# Minibinder design against a phage head closure protein

The target is a phage head closure protein from Oscillospiraceae, or possibly one domain of it.

Target sequence: MVKDKKIIIYNKTEVQDDIGNWVTAYQPIHPGSLWAYARQLSQKEYFAAGTAGYKEDMQFTVNWRRDIKPGMLIYYRETWYVIDRVDTFEGYKEDLKLFAKEAAQAEIPPADEIVPYGR

Starting binder sequence: SNYYSPRDLEKVAELIRKMKVNHQGRLERRLKSFLERPGNAEGWIEAVKKISPEAKKIGEIFERIYKESPEGFMEFLKEALKAAEEILAEN

Computed backbone of the complex, before any changes:
């Protein structure tokens, strides 16, 4: 398994605007890109996930990190995905499997709601 | 409520249906955020109006209701959120 694809993982969060109202913002959780293994789920895997209530299209595998949660987004090859499930099958500090579904049109981050990486 | 009628909600739902899907999503997120953490209502209404021409008309309805009753406005927003959620789910 080779992590030879580049992805960007975004947190869906809220920030205050100039007058103090909370608005949605989409911010990377890391600088630059992450290296990932990426593949489409097989028809059998997709069907099995649907039986468990998931509609996942893709698996992404990344190095371990503590800050990836379901509901975050992945930008990969000009397509947005929503993370449904984070699988830690290898245990603590092992590689993470991120199971994701292609974002619905309403879930696609508008460009003006994307903010740069920052602490 | 004395401050809005079922016709007001029907008009808002009609306008939401005419919006582009990404603008429907933006409106729905604005509604959720304000209901969860209310802030400056007048500024929020002006931000809603900027989403699209349909949202401008929705914002005018919100503004009228807010001026009559801030409490009625908040109840109306809960109904508007339900409508936006239902319309997005139909997609």
């Amino acid at each position: 398994m080779v992590k030879d694809k580049k992805i960007i993982i975004y947190n869906k969060t809220e920030v205050q605007d100039d007058i103090g109202n909370w608005v949605t913002a989409y911010q990377p959780i890391h600088p630059g890109s992450l290296w990932a293994y990426a593949r489409q789920l097989s028809q059998k895997e997709y069907f099995a996930a649907g039986t468990a209530g998931y509609k996942e299209d893709m698996q992404f595998t990344v190095n371990w990190r503590r800050d990836i949660k379901p509901g975050m987004l992945i930008y990969y090859r000009e397509t947005w995905y929503v993370i449904d499930r984070v699988d830690t099958f290898e245990g603590y500090k092992e590689d993470l499997k991120l199971f994701a579904k292609e974002a619905a049109q309403a879930e696609i981050p508008p460009a003006d709601e994307i903010v740069p990486y920052g602490r | 409520s004395n401050y809005y009628s079922p016709r007001d909600l029907e008009k808002v739902a009609e306008l939401i249906r005419k919006m582009k899907v990404n603008h429907q999503g933006r409106l729905e997120r604005r509604l959720k955020s304000f209901l969860e953490r209310p802030g400056n209502a007048e500024g929020w209404i002006e931000a809603v109006k900027k989403i699209s021409p349909e949202a401008k008309k929705i914002g005018e309805i919100f503004e009228r209701i807010y001026k009559e009753s801030p409490e009625g406005f908040m109840e109306f927003l809960k109904e508007a959120l339900k409508a936006a959620e239902e319309i997005l789910a139909e997609n």

Every structure and change in binding described here is computed by a model, not measured.

## Helix 2 and the surrounding helices

The first design makes the binder edit p.Ser33Asn, and predicted affinity falls sharply. In the starting binder, Ser33 lies on helix 2 and hydrogen bonds to the target's Glu14. With asparagine there, the model cannot place the binder reliably. Asparagine can also donate a hydrogen bond, so the difficulty may lie in its greater size or different geometry. The starting sequence remains the running best.

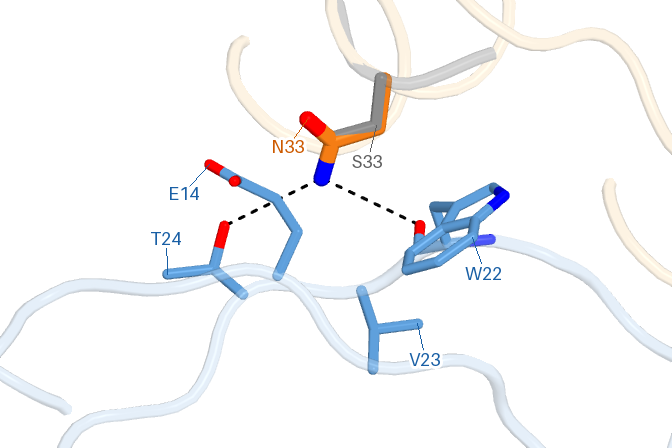
The edit p.Ser33Asn, with the old side chain in gray, the new one in orange, and target residues Glu14, Trp22, Val23 and Thr24 in blue. Only one of the repeated predictions is pictured each time, with dashes for its possible hydrogen bonds; some don't hold up in repeat predictions, and the text doesn't count them.

Pairing p.Lys11Glu with p.Glu68Lys is predicted to be beneficial. These charge reversals sit on binder helices 1 and 4, and neither position keeps up a contact with the target before or after. The contacts therefore do not explain the gain, and it cannot be assigned to either edit alone. Both are carried forward in the new running best.

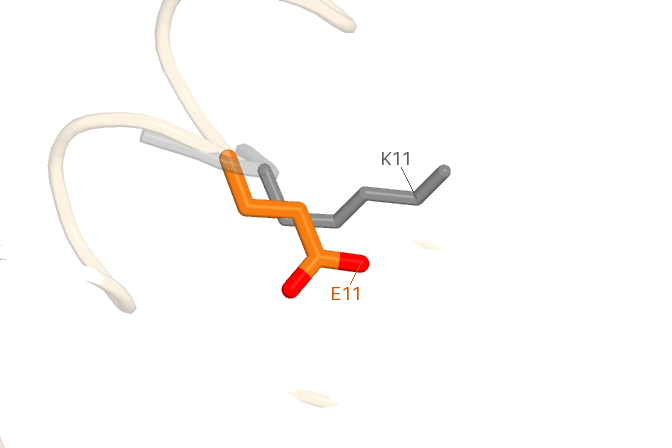
The edit p.Lys11Glu, with no target residue near enough to show.

With p.Val21Ile, predicted binding is much weaker. The binder's Val21, on helix 2, rests against target Gln105 and Ala106. Isoleucine keeps those partners, and binder Ser33 gains a contact with target Trp22. Since no contact is lost, the cause is unclear, though the extra methylene may shift how the helix sits in a space suited to valine. Val21 stays.

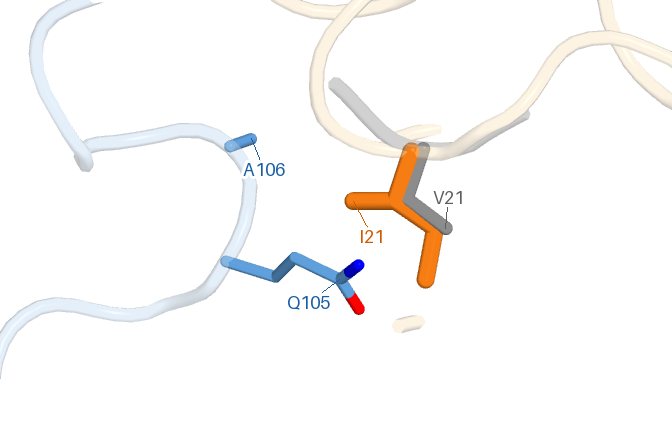
The edit p.Val21Ile beside target Gln105 and Ala106.

The next design combines p.Arg29Glu and p.Arg30Lys, and computed binding drops steeply. Binder Arg29 lies against target Thr24, hydrogen bonds to the backbone of target Ala106 and forms a salt bridge with target Glu113. Its neighbour Arg30 only grazes target Val23. The edited binder has no dependable placement. Facing Glu113 with another acid is a plausible cause, although the milder lysine edit is not tested separately. Neither is kept.

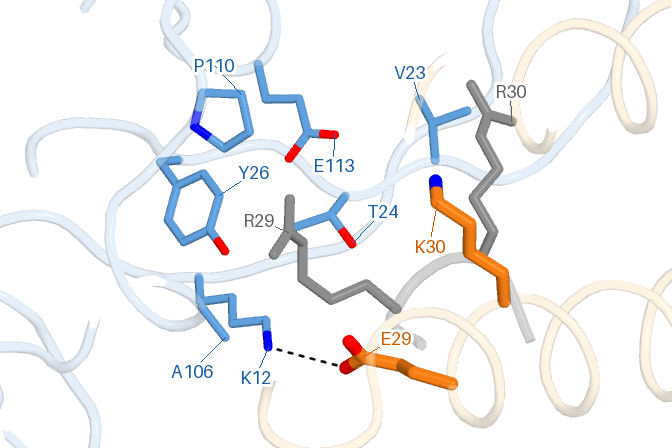
The edits p.Arg29Glu and p.Arg30Lys among target residues including Val23, Thr24, Ala106 and Glu113.

Together, p.Arg30Met and p.Ser33Tyr are predicted to be strongly deleterious. The first removes a positive charge near target Val23, and the second puts an aromatic ring where a small hydroxyl group bonds to target Glu14. The resulting complex is too uncertain to read contacts from. Crowding at binder position 33 would agree with the asparagine result, but methionine may contribute too. Both edits are dropped.

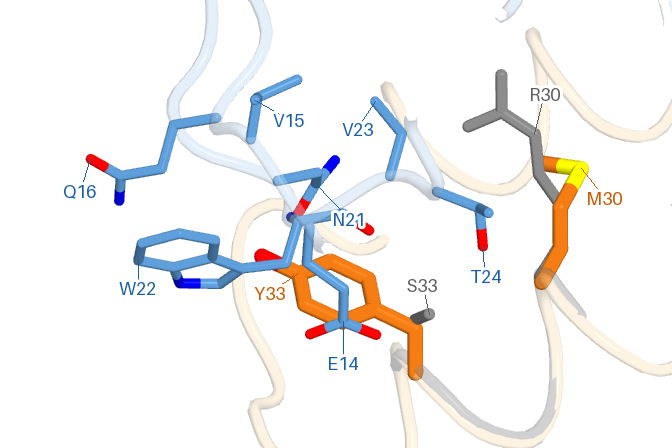
The edits p.Ser33Tyr and p.Arg30Met, overlaid on the earlier design's pose, near target Glu14, Trp22, Val23 and Thr24.

Predicted affinity falls a long way with p.Arg30Leu and p.Gly43Thr. In the running best, Arg30 brushes target Val23, while Gly43 on helix 3 just reaches target Ile19 and Asn21. No clear binding arrangement emerges after the edits. Glycine may allow a close approach that branched threonine blocks, or the arginine may matter more than its light contact suggests. The running best is unchanged.

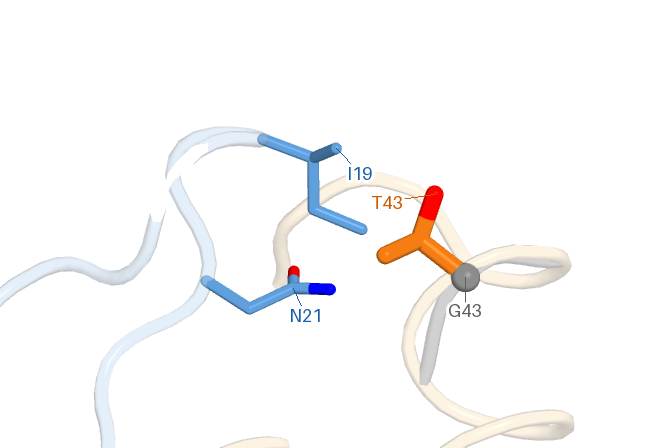
The edit p.Gly43Thr, superimposed on the earlier design's pose, with target Ile19 and Asn21.

For p.Met74Phe with p.Lys78Glu, predicted binding is weaker. Both positions are on binder helix 5, without lasting target contact in either design, so the interface offers no explanation. A rigid aromatic ring could alter the binder's own packing, and the charge reversal makes it more negative, but these effects cannot be separated. The pair is set aside.

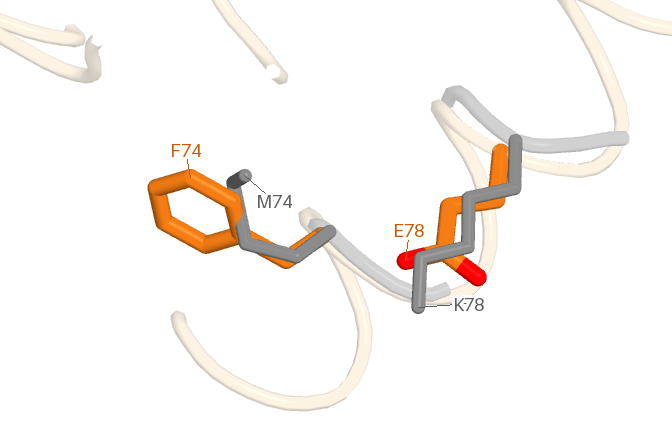
The edits p.Met74Phe and p.Lys78Glu, with no target residue within drawing range.

## Helix 2 and its flanking loops

The edit p.Arg37His sends computed binding far down. From the loop after helix 2, binder Arg37 makes a salt bridge with target Glu14 and leans on target Trp22. Histidine preserves the tryptophan contact but loses the salt bridge. As it is shorter and mostly uncharged at neutral pH, this suggests that the position needs reach and positive charge as well as packing. Arg37 is retained.

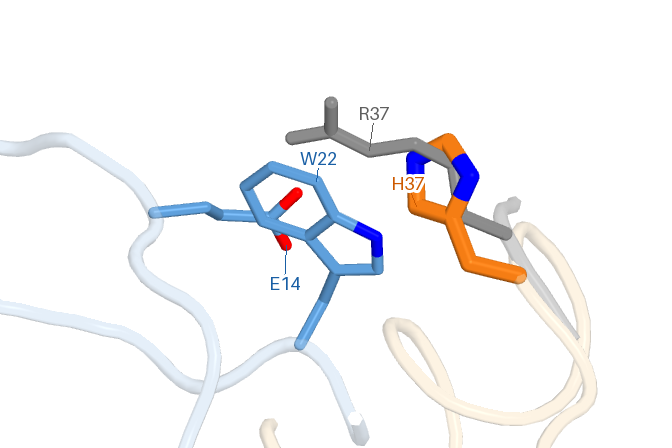
The edit p.Arg37His next to target Glu14 and Trp22.

The design carrying p.Lys20Pro is predicted to be about neutral. This binder position lies in the loop before helix 2, where neither lysine nor proline holds a contact with the target. The loop appears to tolerate both the lost charge and the more restricted backbone. With no clear gain, the running best keeps Lys20.

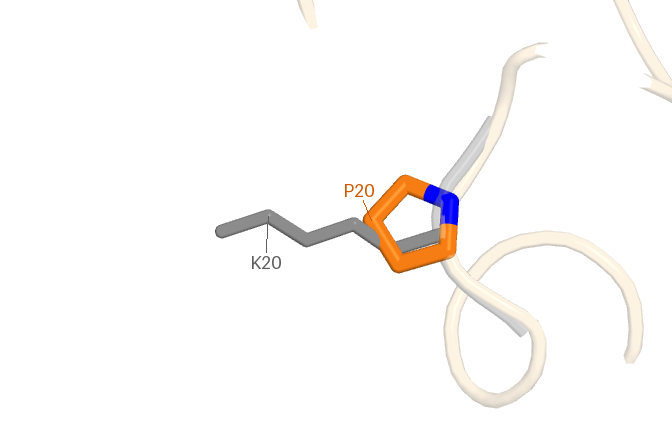
The edit p.Lys20Pro, with no target residue close enough to appear.

Combining p.Arg26Tyr, p.Arg37Asn and p.Gly43Ala makes predicted binding far weaker. Binder Arg26, on helix 2, lies against target Pro110 and forms salt bridges with target Asp112 and Glu113. Tyrosine cannot supply that charge, nor can asparagine replace the ion pair with target Glu14, and alanine adds a methyl group near target Ile19 and Asn21. The model finds no convincing complex. Lost charge pairing is a likely factor, though no edit is isolated, and none is kept.

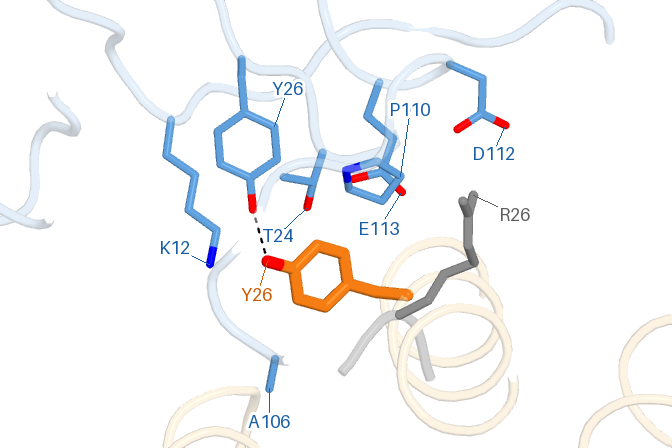
The edit p.Arg26Tyr with target residues including Pro110, Asp112 and Glu113.

A design with p.Arg29Ile, p.Arg30Leu and p.Ser33Ile shows a large fall in predicted affinity. This stretch of binder helix 2 becomes hydrophobic, and its position on the target is left unresolved. Aliphatic side chains cannot reproduce the bonds from Arg29 to target Glu113 and the Ala106 backbone, or from Ser33 to target Glu14. Nonpolar surface seems a poor substitute here, and the design is discarded.

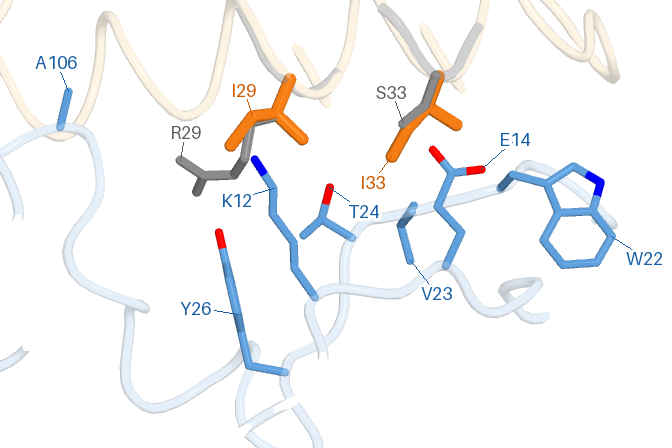
The edits p.Arg29Ile and p.Ser33Ile, placed on the earlier design's pose, near target Glu14, Trp22, Thr24 and Ala106.

Computed binding goes down heavily with p.Arg26Asn and p.Arg37Ala. These binder arginines pair with separate acidic sites on the target, Arg26 with Asp112 and Glu113, and Arg37 with Glu14. With short, neutral replacements, no trustworthy bound structure is obtained. The edits probably loosen two attachment points at once, including the packing against target Pro110 and Trp22. Both arginines remain.

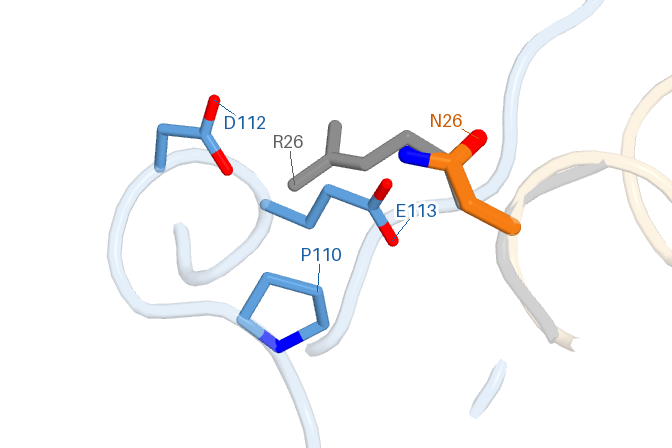
The edit p.Arg26Asn, overlaid on the earlier design's pose, with target Pro110, Asp112 and Glu113.

On its own, p.Ser33Glu is predicted to be highly deleterious. The binder's hydrogen bond donor to target Glu14 becomes a longer, negative side chain, and the binding mode becomes uncertain. Repulsion may contribute, but neutral asparagine also fares badly, so limited room or a need for serine's geometry better covers both results. Ser33 stays in the running best.

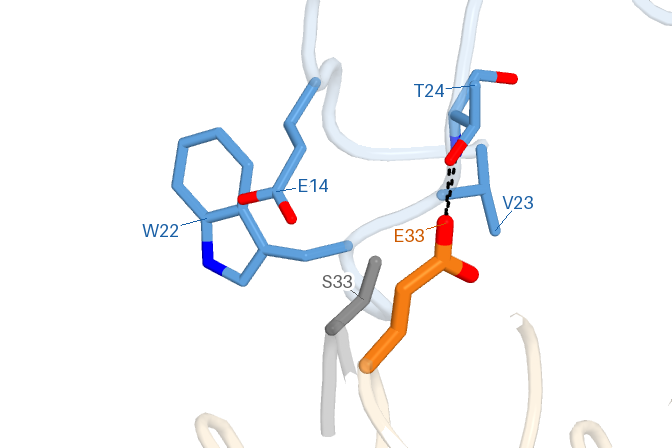
The edit p.Ser33Glu facing target Glu14, Trp22, Val23 and Thr24.

## Helix 3, its preceding loop and the start of helix 2

With p.Ala47Lys, predicted affinity rises. Alanine at this position on binder helix 3 has no persistent target contact, whereas lysine forms a salt bridge with target Asp18 and lies against target Ile19. Binder Asn40 meanwhile gives up its own packing against Ile19. Lysine's long chain and charged tip appear to suit this target loop, where an acid adjoins a hydrophobic residue. The edit joins the running best.

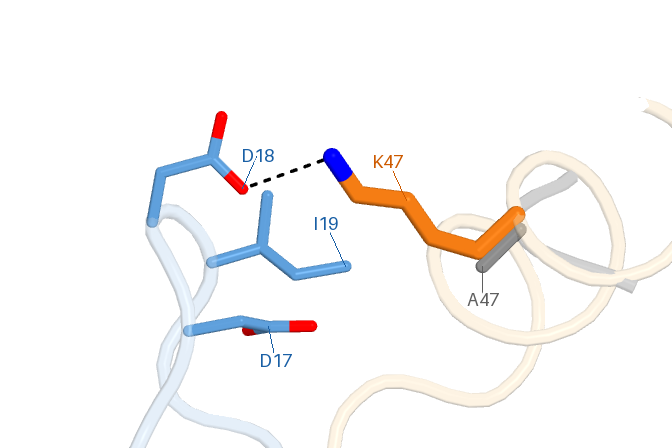
The edit p.Ala47Lys beside target Asp17, Asp18 and Ile19.

The edit p.Gly39Leu leaves predicted binding much weaker. Binder Gly39, in the loop before helix 3, only skims target Asn21, while Leu39 makes a backbone hydrogen bond to it. Binder Asn40 loses its backbone hydrogen bond to Asn21 and bonds instead to the backbone of target Ile19, and binder Trp44 comes to rest against Asn21. New contacts thus need not mean a better design: the loop may rely on glycine's flexibility and rearrange at a cost. Gly39 is kept.

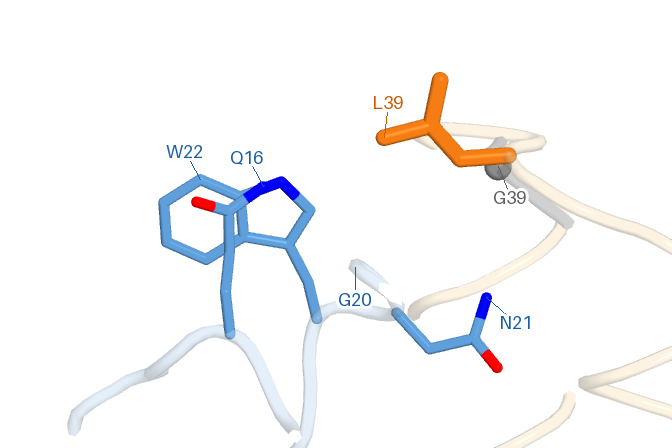
The edit p.Gly39Leu with target Gln16, Gly20, Asn21 and Trp22.

Applied together, p.Asn22Glu, p.Arg30Ile and p.Lys47Met lower computed binding greatly. Binder Asn22 and Arg30 make only glancing contact with target Gln105 and Val23, respectively, while Lys47 engages target Asp18 and Ile19. The model does not settle on a placement for the variant. Methionine cannot keep the salt bridge, and each edit makes the binder more negative opposite an acidic surface, so any of them could contribute. None is carried forward.

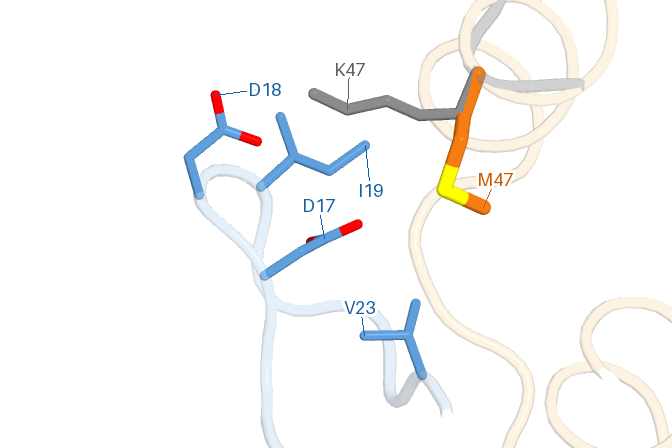
The edit p.Lys47Met, superimposed on the earlier design's pose, with target Asp17, Asp18, Ile19 and Val23.

For p.Asn22Arg, p.His23Glu and p.Asn91Gln combined, predicted binding is stronger. Where binder Asn22 hardly reaches target Gln105, Arg22 hydrogen bonds to it and packs against both it and target Ile108. Binder positions 23, on helix 2, and 91, at the C terminus, have no sustained target contact before or after. Arginine's length and polar tip offer the most visible explanation, but its effect is not isolated. All three edits enter the running best.

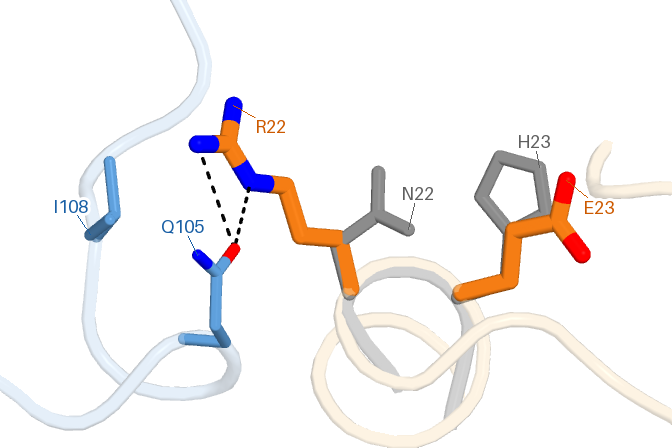
The edits p.Asn22Arg and p.His23Glu with target Gln105 and Ile108.

Introducing p.Gly43Lys makes predicted affinity fall sharply. Binder Gly43 sits just within reach of target Ile19 and Asn21, and lysine there leaves no well-defined complex. This single edit suggests that there is little room for a side chain, consistent with the combined designs carrying threonine or alanine. The residue that suits position 47 does not suit this site one helical turn away, and Gly43 stays.

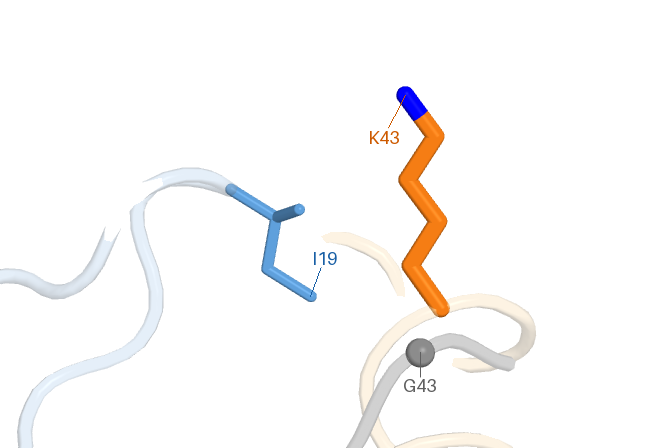
The edit p.Gly43Lys next to target Ile19.

## The interface as a whole

The best design overall carries p.Lys11Glu, p.Asn22Arg, p.His23Glu, p.Ala47Lys, p.Glu68Lys and p.Asn91Gln. Its predicted binding is far stronger than that of the starting binder, and its interface is modelled with confidence.

Final binder sequence: SNYYSPRDLEEVAELIRKMKVREQGRLERRLKSFLERPGNAEGWIEKVKKISPEAKKIGEIFERIYKKSPEGFMEFLKEALKAAEEILAEQ

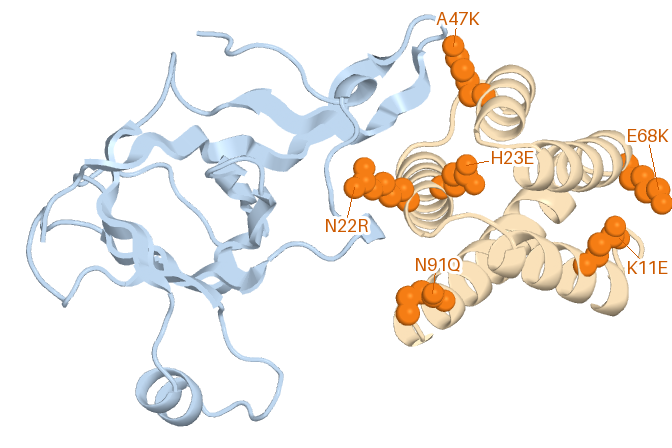
The final complex, with the target in pale blue, the binder in pale orange and the side chains that differ from the start as orange spheres.

The predictions favor long, positive binder side chains aimed at the target's acids: Arg26 at Asp112 and Glu113, Arg29 at Glu113, Arg37 at Glu14, and Lys47 at Asp18. These arginines also pack against target Pro110, Thr24 and Trp22, respectively. In the final complex, Lys47 retains its salt bridge, though its packing against target Ile19 is no longer evident. Binder Arg22 extends the interface over target Gln105 and Ile108, with support only from a combined design.

Between these long side chains, the predictions favor small residues on the binder: valine at 21 against target Gln105 and Ala106, serine at 33 bonding to target Glu14, and glycine at 39 and 43. Binder Asn40 keeps a backbone hydrogen bond to target Asn21. Binder Glu36 remains near the like charge of target Glu14, and no design tests it.

The predictions argue against enlarging those small residues, neutralizing or reversing the salt-bridging charges, and making the middle of helix 2 hydrophobic. Every design that replaces binder Arg30 also fares poorly, but always alongside other edits, so its own role is unsettled. Added positive charge appears to help where it has both room and a target partner within reach.